# Mutating a nanobody against a Rho-binding antiterminator

The target is the Rho-binding antiterminator from an endosymbiont of an unidentified scaly snail (isolate Monju).

Target sequence: MHSELEQLVMHSFRGWVYWLGHAGETACEGRLLDLRVRDGVEYLVLDTSGGRCEVRLDRLRQIVDPAGRVCWRQKTDTQEAGDVTG

Starting nanobody, numbered sequentially along the chain: QVQLQESGGGLVMTGGSLRLSCAVSGRTSGILFMAWFRQAPGKEREFVSGMLVMIGSTYSADSVKDRFTISRDKTKNTVYLQMNSLKPEDTAVYYCAAVSGRITIGRITPSTFDYWGQGTQVTVSS

Predicted structure:
């Protein structure tokens, strides 16, 4: 479930990250640094021009490479296995 | 390091159409979102329409969403604004703008944008 994201982080992937923030749809360009867990919630850590940014995995929507190819996409929310413990 | 150049403005009658172009040059690989703003005399610069450039999602102000369409030619790094059913209140200087780094769609203001074109005049006469 997170193995695709783990591979992107391991290879220091850089691209476009899209998520639903509390203020609306948000996009950022950055390098994937880490996957972390805090209080049972999983986060993607990004290095961006504006500094480091953490995005909840349940709000993450897409990751796209510089050529526009979708490298990761959130499954529909009927998939529960990855979030059962979170 | 990013240059934006608008073209396509001019004089048009009410009900008419224009297509604005914004050519993007320089270090373009980091651009996340491109938008059109406009500024009428005595008014603040306001958002018209914008696009997340890599995935193609578009967003428009309510006042223009049924009349104006933003699009992009990926091969030429050019963004267009097709303006139909023009009204005198659409008279303004239209600016192309771009942001790198980060954008939140529900909070688009002029201060969000890093790069601006010089503007192109659109005048809609009765």
């Amino acid at each position: 479930m997170h193995s695709e994201l783990e591979q992107l982080v391991m290879h220091s992937f850089r691209g476009w990250v899209y998520w639903l923030g509390h203020a609306g749809e948000t996009a950022c360009e950055g390098r994937l640094l880490d996957l972390r867990v805090r209080d049972g919630v999983e986060y993607l850590v990004l290095d961006t021009s504006g500094g480091r940014c953490e995005v909840r995995l349940d709000r993450l929507r897409q990751i796209v490479d510089p050529a526009g190819r979708v490298c990761w996409r959130q499954k529909t929310d009927t998939q529960e296995a990855g979030d059962v413990t979170g | 390091q990013v240059q934006l150049q608008e073209s396509g403005g001019g004089l048009v009658m009410t009900g008419g159409s224009l297509r604005l172009s914004c050519a993007v040059s320089g270090r373009t690989s980091g651009i996340l979102f491109m938008a059109w703003f406009r500024q009428a005399p005595g008014k603040e610069r306001e958002f018209v329409s914008g696009m997340l450039v890599m995935i193609g999602s578009t967003y428009s102000a309510d006042s223009v969403k049924d009349r104006f369409t933003i699009s992009r030619d990926k091969t030429k790094n050019t963004v267009y604004l097709q303006m139909n059913s023009l009204k005198p209140e659409d008279t303004a200087v239209y600016y192309c703008a771009a942001v790198s780094g980060r954008i939140t769609i529900g909070r688009i203001t002029p201060s969000t944008f890093d790069y601006w074109g010089q503007g192109t005049q659109v005048t809609v006469s009765s």

All structures and effects here come from computer prediction, and real binding may differ.

1. What does Leu52Phe do in the nanobody's CDR2? It is predicted to boost binding. Leucine rests against the target's Tyr18, while phenylalanine keeps that contact and also reaches Ala27. The broad ring probably covers this hydrophobic patch more fully, although the binder's Leu32 loses touch with target Cys28. This design becomes the parent, the best so far, on which the next round builds.

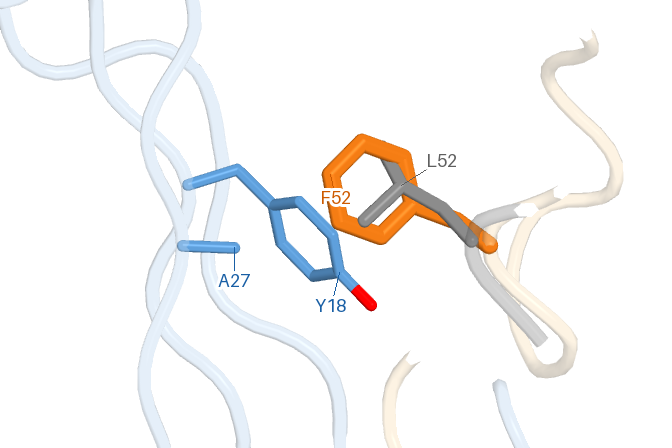
Leu52Phe beside target Tyr18 and Ala27, with the old side chain gray, the new one orange and target residues blue. Throughout, dashed lines are the polar contacts of just the one model drawn; the description keeps to bonds found in a majority of the models.

2. How does Gly106Glu in CDR3 fare? Predicted binding is essentially unchanged. Glycine only grazes the target's Ala23, whereas glutamate lies against Gly24 and hydrogen-bonds to the backbone of Glu25. It also sits near Glu25's negative charge, so repulsion may cancel the gain. The parent stays.

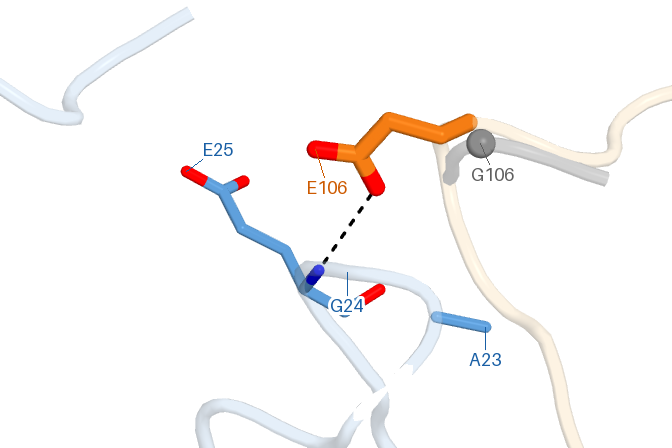
Gly106Glu with target Ala23, Gly24 and Glu25.

3. What follows from Gly30Phe/Ile55Leu/Arg102Lys, one mutation in each CDR? The set is predicted to diminish binding sharply, and no reliable complex emerges. In the parent, Gly30 brushes the target's Trp16, Ile55 meets Tyr18 and Val64, and Arg102 lies against Trp19 and Cys28. Lysine keeps arginine's charge but lacks its flat guanidinium group, which suits aromatic neighbors. Any of the three could be responsible, and none is kept.

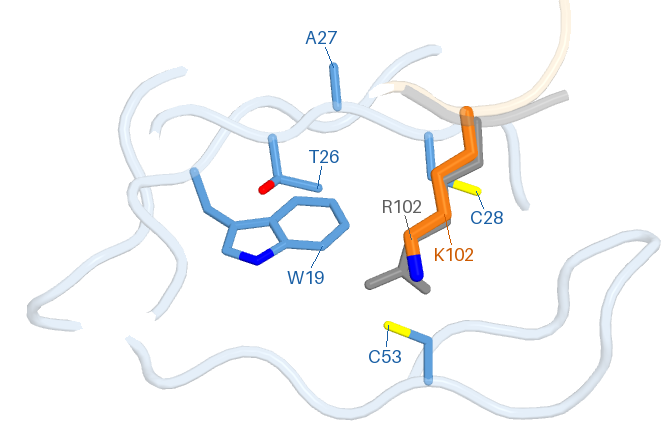
Arg102Lys with target Trp19, Thr26, Ala27, Cys28 and Cys53.

4. And Ile31Phe/Tyr59Gly/Thr104Val? These are also predicted to diminish binding greatly, leaving the nanobody's placement uncertain. Ile31 in CDR1 hardly meets the target's Trp16, but Tyr59 in CDR2 hydrogen-bonds to target Glu25, and Thr104 in CDR3 to target Thr26. Neither glycine nor valine has a hydroxyl, which offers a plausible, unproven explanation.

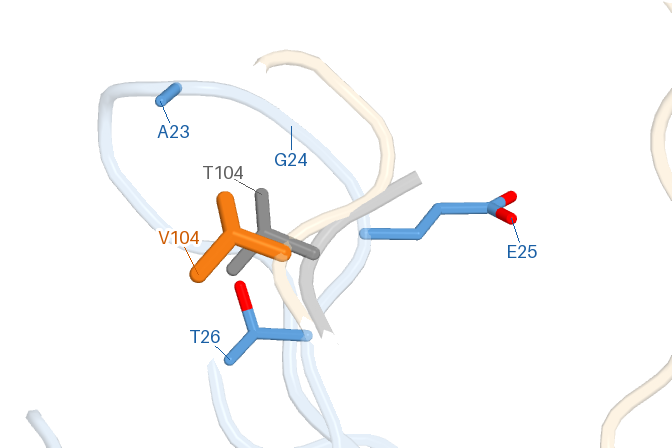
Thr104Val with target Ala23, Gly24, Glu25 and Thr26.

5. What is the effect of Leu32Phe/Ile55Phe/Ile105Met? Together they are predicted to diminish binding severely, with no dependable pose. The parent's Leu32, in CDR1, touches target Trp16 and Ala27, and its Ile55 touches Tyr18 and Val64, so two new rings might crowd neighboring sites. Methionine may also favor an extended strand less than Ile105, which pairs its backbone with target Glu25. These effects cannot be separated.

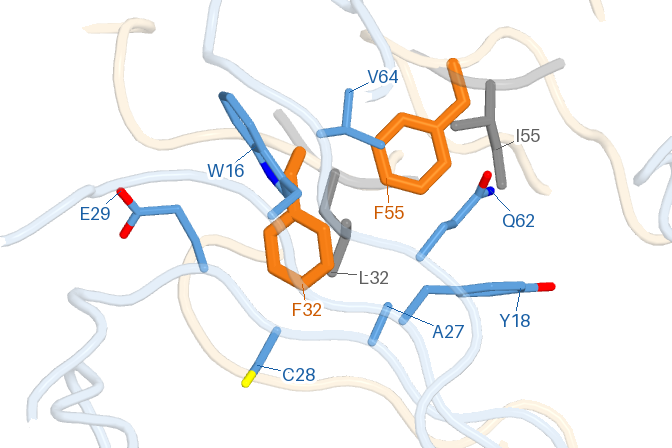
Ile55Phe and Leu32Phe near target Trp16, Tyr18, Ala27 and Val64.

6. What happens with Met54Arg in CDR2? The mutation is predicted to boost binding. Methionine contacts the target's Pro66 and Ala67. Arginine lies against Trp16, Val64, Pro66 and Gly68, and hydrogen-bonds to the Pro66 backbone. Its long stem and polar tip appear to suit a site that mixes nonpolar side chains with exposed backbone. Arg54 joins Phe52 in the new parent.

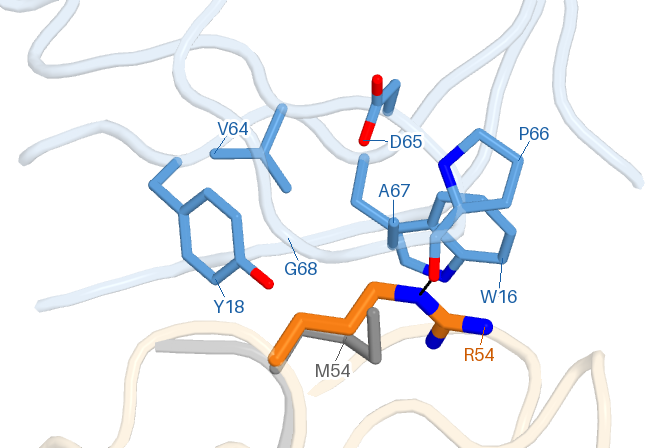
Met54Arg near target Trp16, Val64, Pro66, Ala67 and Gly68.

7. Where does Gly30Ala/Phe52Met/Arg102Asn lead? It is predicted to diminish binding. Ala30 has no lasting target contact, and Met52 meets target Tyr18 and Ala27 as phenylalanine does. The clearest change is at binder position 102, where the short asparagine keeps target Cys28 but loses Trp19 and Thr26. That lost reach may matter, though it is not tested alone. The parent stands.

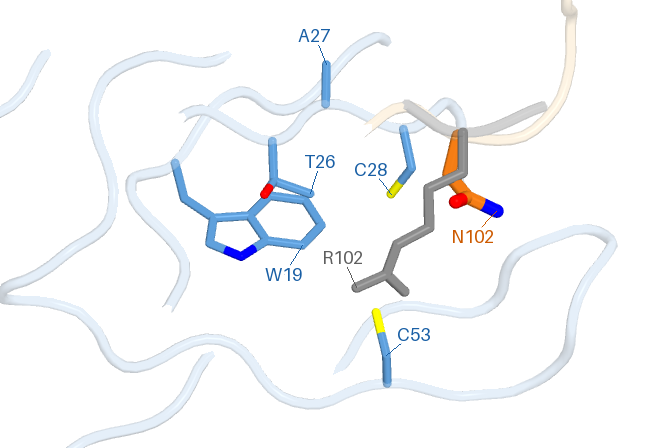
Arg102Asn with target Trp19, Thr26, Ala27, Cys28 and Cys53.

8. How does the nanobody respond to Arg54Val? This mutation is predicted to diminish binding substantially. Valine touches only the target's Gly68, giving up Trp16, Val64 and Pro66, along with the hydrogen bond. Since both methionine and arginine do better, length seems important here. Arg54 stays.

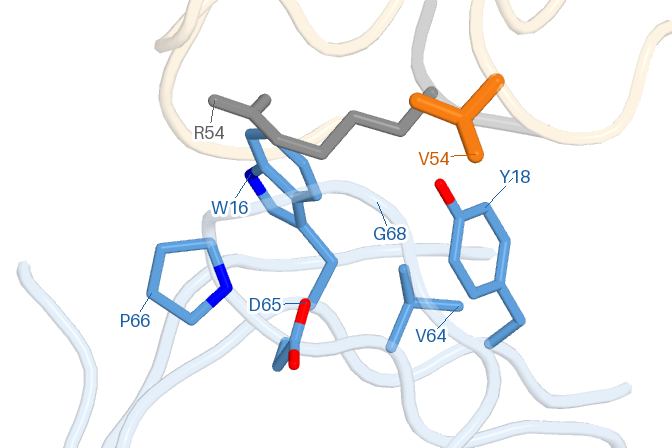
Arg54Val near target Trp16, Val64, Pro66 and Gly68.

9. What about Leu32Pro/Arg54Gly/Arg102Val? The trio is predicted to diminish binding steeply, and no trustworthy pose results. Glycine removes the side chain that spans target Trp16 to Pro66, and valine probably cannot reach target Trp19. Proline may distort CDR1 where Leu32 meets target Ala27. All three are dropped.

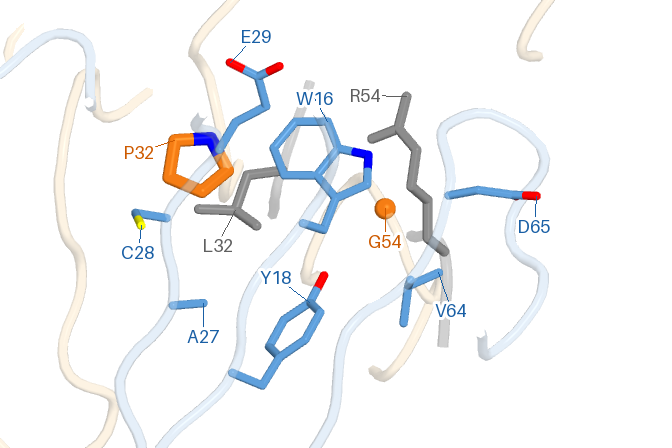
Arg54Gly and Leu32Pro near target Trp16, Ala27 and Val64.

10. What does Thr104Lys do in CDR3? On its own it is predicted to diminish binding drastically, with no convincing complex. Threonine nestles against the target's Ala23 and Gly24 and hydrogen-bonds to Thr26. A long, charged lysine probably cannot reproduce that close fit, so threonine remains.

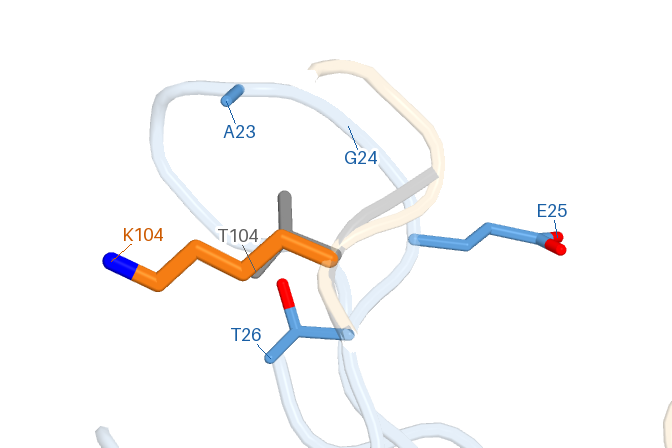
Thr104Lys with target Ala23, Gly24, Glu25 and Thr26.

11. How does Ile55Thr in CDR2 turn out? It is predicted to diminish binding by a wide margin. Isoleucine touches the target's Tyr18 and Val64, but threonine touches only Tyr18. A smaller, more polar side chain probably covers this hydrophobic surface less well, although the contacts alone hardly explain so large a drop. Ile55 is retained.

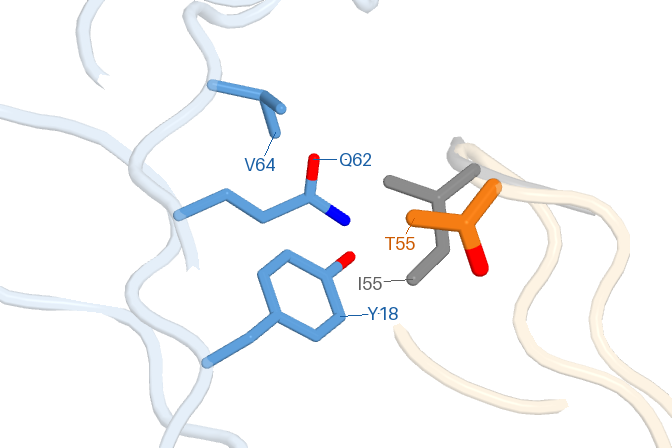
Ile55Thr with target Tyr18, Gln62 and Val64.

12. What comes of Arg54Lys/Tyr59Ala/Thr104Ile? These mutations are predicted to diminish binding heavily, and the pose becomes unreliable. Alanine cannot make Tyr59's hydrogen bond to target Glu25, nor isoleucine Thr104's to target Thr26. With those changes alongside it, whether lysine could replace arginine at target Pro66 remains unknown.

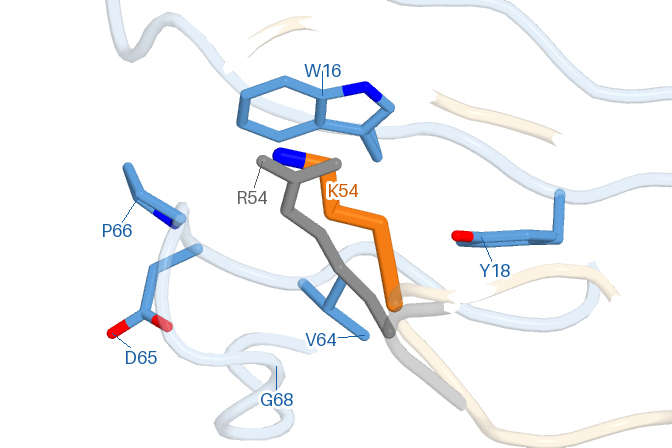
Arg54Lys, with the variant laid onto the parent's pose, near target Trp16, Val64, Pro66 and Gly68.

13. What if CDR2 carries Phe52Tyr/Arg54His/Ile55Pro? The combination is predicted to diminish binding greatly. Tyr52 preserves the contacts with target Tyr18 and Ala27. His54 keeps target Gly68 and gains a backbone hydrogen bond to Tyr18, but loses Trp16, Val64 and Pro66. Pro55 leaves target Tyr18 and Val64 and merely skims Gln62. The thinner packing is a likely cause, and the parent is kept.

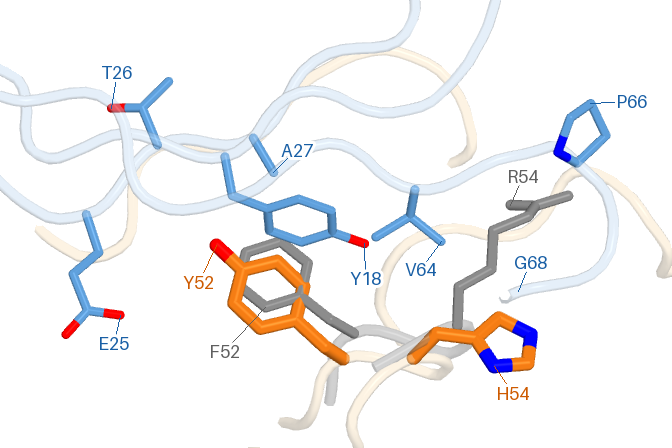
Arg54His and Phe52Tyr near target Tyr18, Ala27, Pro66 and Gly68.

14. What is expected of Leu32Val in CDR1? It is predicted to diminish binding severely, leaving no credible pose. In this parent, Leu32 touches only the target's Ala27, which does not account for such sensitivity. Valine is shorter and branches nearer the backbone, so it might underfill the site or alter the loop's shape. Leucine stays.

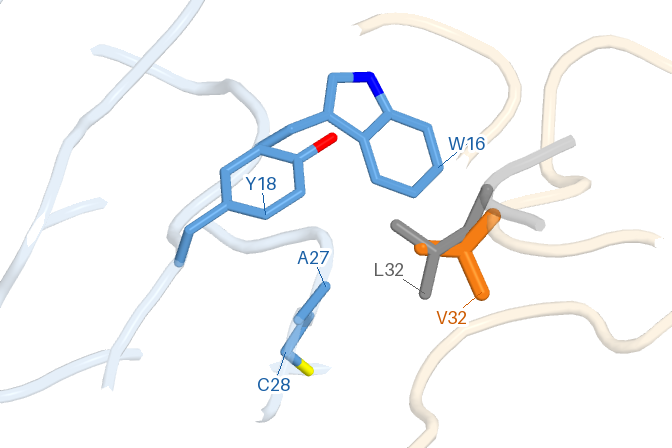
Leu32Val with target Trp16, Tyr18, Ala27 and Cys28.

15. How does Gly30Leu/Gly106Glu/Pro110Glu compare with the parent? It is predicted to boost binding. Glu106 again lies against target Gly24 and hydrogen-bonds to the Glu25 backbone, despite the nearby like charge. Neither Leu30 in CDR1 nor Glu110 in CDR3 contacts the target consistently. Gly106Glu alone was neutral in an earlier parent, so the contacts leave the gain unexplained, and no single mutation can take the credit. All three enter the new parent.

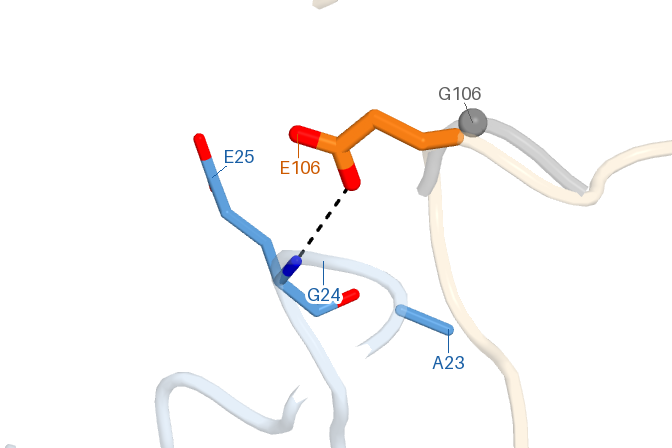
Gly106Glu with target Ala23, Gly24 and Glu25.

16. What results from Leu32Tyr/Ile55Val/Glu106Asp? This set is predicted to diminish binding substantially. Tyr32 keeps target Trp16 and Ala27, adds Tyr18 and Val64, and hydrogen-bonds to Gln62, while Val55 still meets Tyr18. Asp106 trades target Gly24 and Glu25 for packing and a backbone hydrogen bond with Ala23. Elsewhere, the binder's Phe52 gains target Glu25 and its Ile103 packs against Ala27, but its Thr104 loses Gly24, and its Arg54 loses Trp16 and the Pro66 hydrogen bond. The new contacts may come at the cost of more valuable ones. The parent is unchanged.

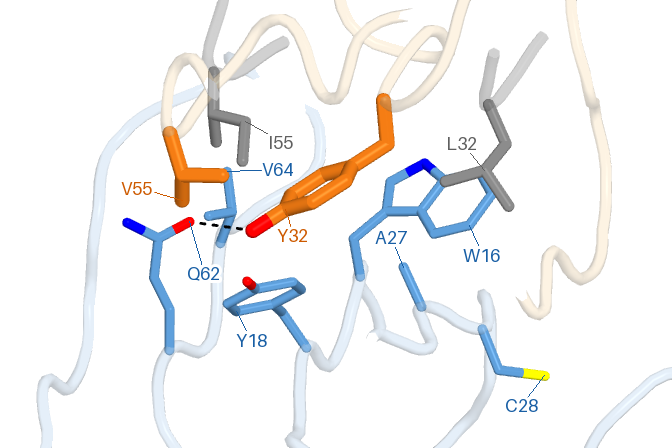
Leu32Tyr and Ile55Val near target Trp16, Tyr18, Ala27, Gln62 and Val64.

17. How about Arg54Asn/Ser100Asn/Ile105Phe? They are predicted to diminish binding sharply, and the complex cannot be modelled reliably. Asparagine is probably too short to copy Arg54's reach to target Trp16 and Pro66. In CDR3, Ser100 only brushes target Glu29, while a ring replacing Ile105 could disturb the backbone pairing with target Glu25. None is kept.

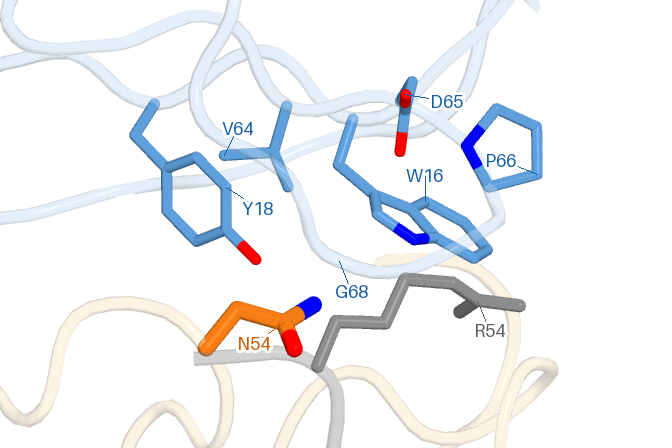
Arg54Asn near target Trp16, Val64, Pro66 and Gly68.

18. What does Leu32Pro/Arg54Gly/Arg102Met do? It is predicted to diminish binding drastically, with no settled pose. Methionine better matches the length of Arg102, which meets target Trp19, Thr26 and Cys28, yet the result resembles round 9. The shared Pro32 and Gly54 may be enough to explain both, so little is learned about methionine.

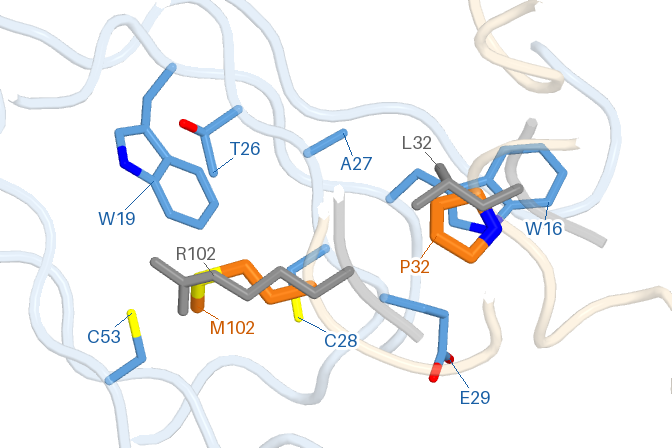
Arg102Met and Leu32Pro near target Trp16, Trp19, Thr26, Ala27 and Cys28.

The best design comes from round 15 and carries Gly30Leu/Leu52Phe/Met54Arg/Gly106Glu/Pro110Glu. Its interface is modelled with confidence, and it is predicted to bind far better than the starting nanobody.

Final sequence: QVQLQESGGGLVMTGGSLRLSCAVSGRTSLILFMAWFRQAPGKEREFVSGMFVRIGSTYSADSVKDRFTISRDKTKNTVYLQMNSLKPEDTAVYYCAAVSGRITIERITESTFDYWGQGTQVTVSS

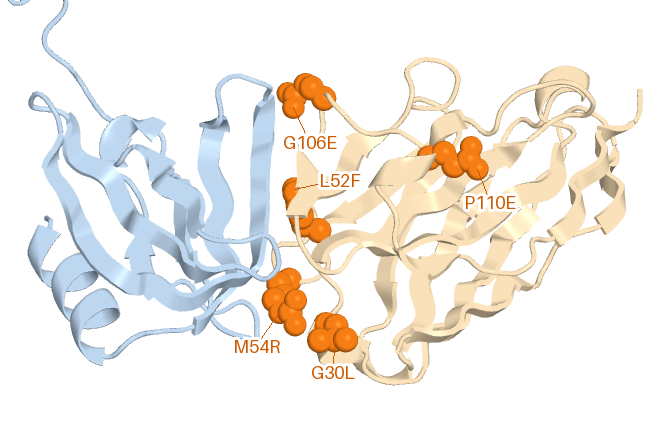
The final complex, with the target pale blue, the binder pale orange and side chains that differ from the start as orange spheres.

For this target, the predictions favor a CDR3 that pairs like a strand, with the backbones of binder Gly101, Ile103 and Ile105 bonded to target Glu29, Ala27 and Glu25. Along it, they favor a long Arg102 over target Trp19 and Cys28 and a small, hydroxyl-bearing Thr104 at target Thr26. The binder's Tyr59 adds a hydrogen bond to target Glu25, though neither it nor Arg102 is tested alone.

On the target's Trp16, Tyr18 and Ala27 patch, the predictions favor hydrophobic binder side chains: leucine at 32, phenylalanine at 52 and isoleucine at 55. Binder position 54 does best with arginine, which reaches from target Trp16 to the Pro66 backbone. Leu30, Glu106 and Glu110 are supported only as a group.

The clearest things to avoid are valine at binder position 32 or 54, threonine at 55 and lysine at 104, each predicted to diminish binding greatly on its own. Added contacts also deserve caution when they come with the loss of Arg54's hold on the target.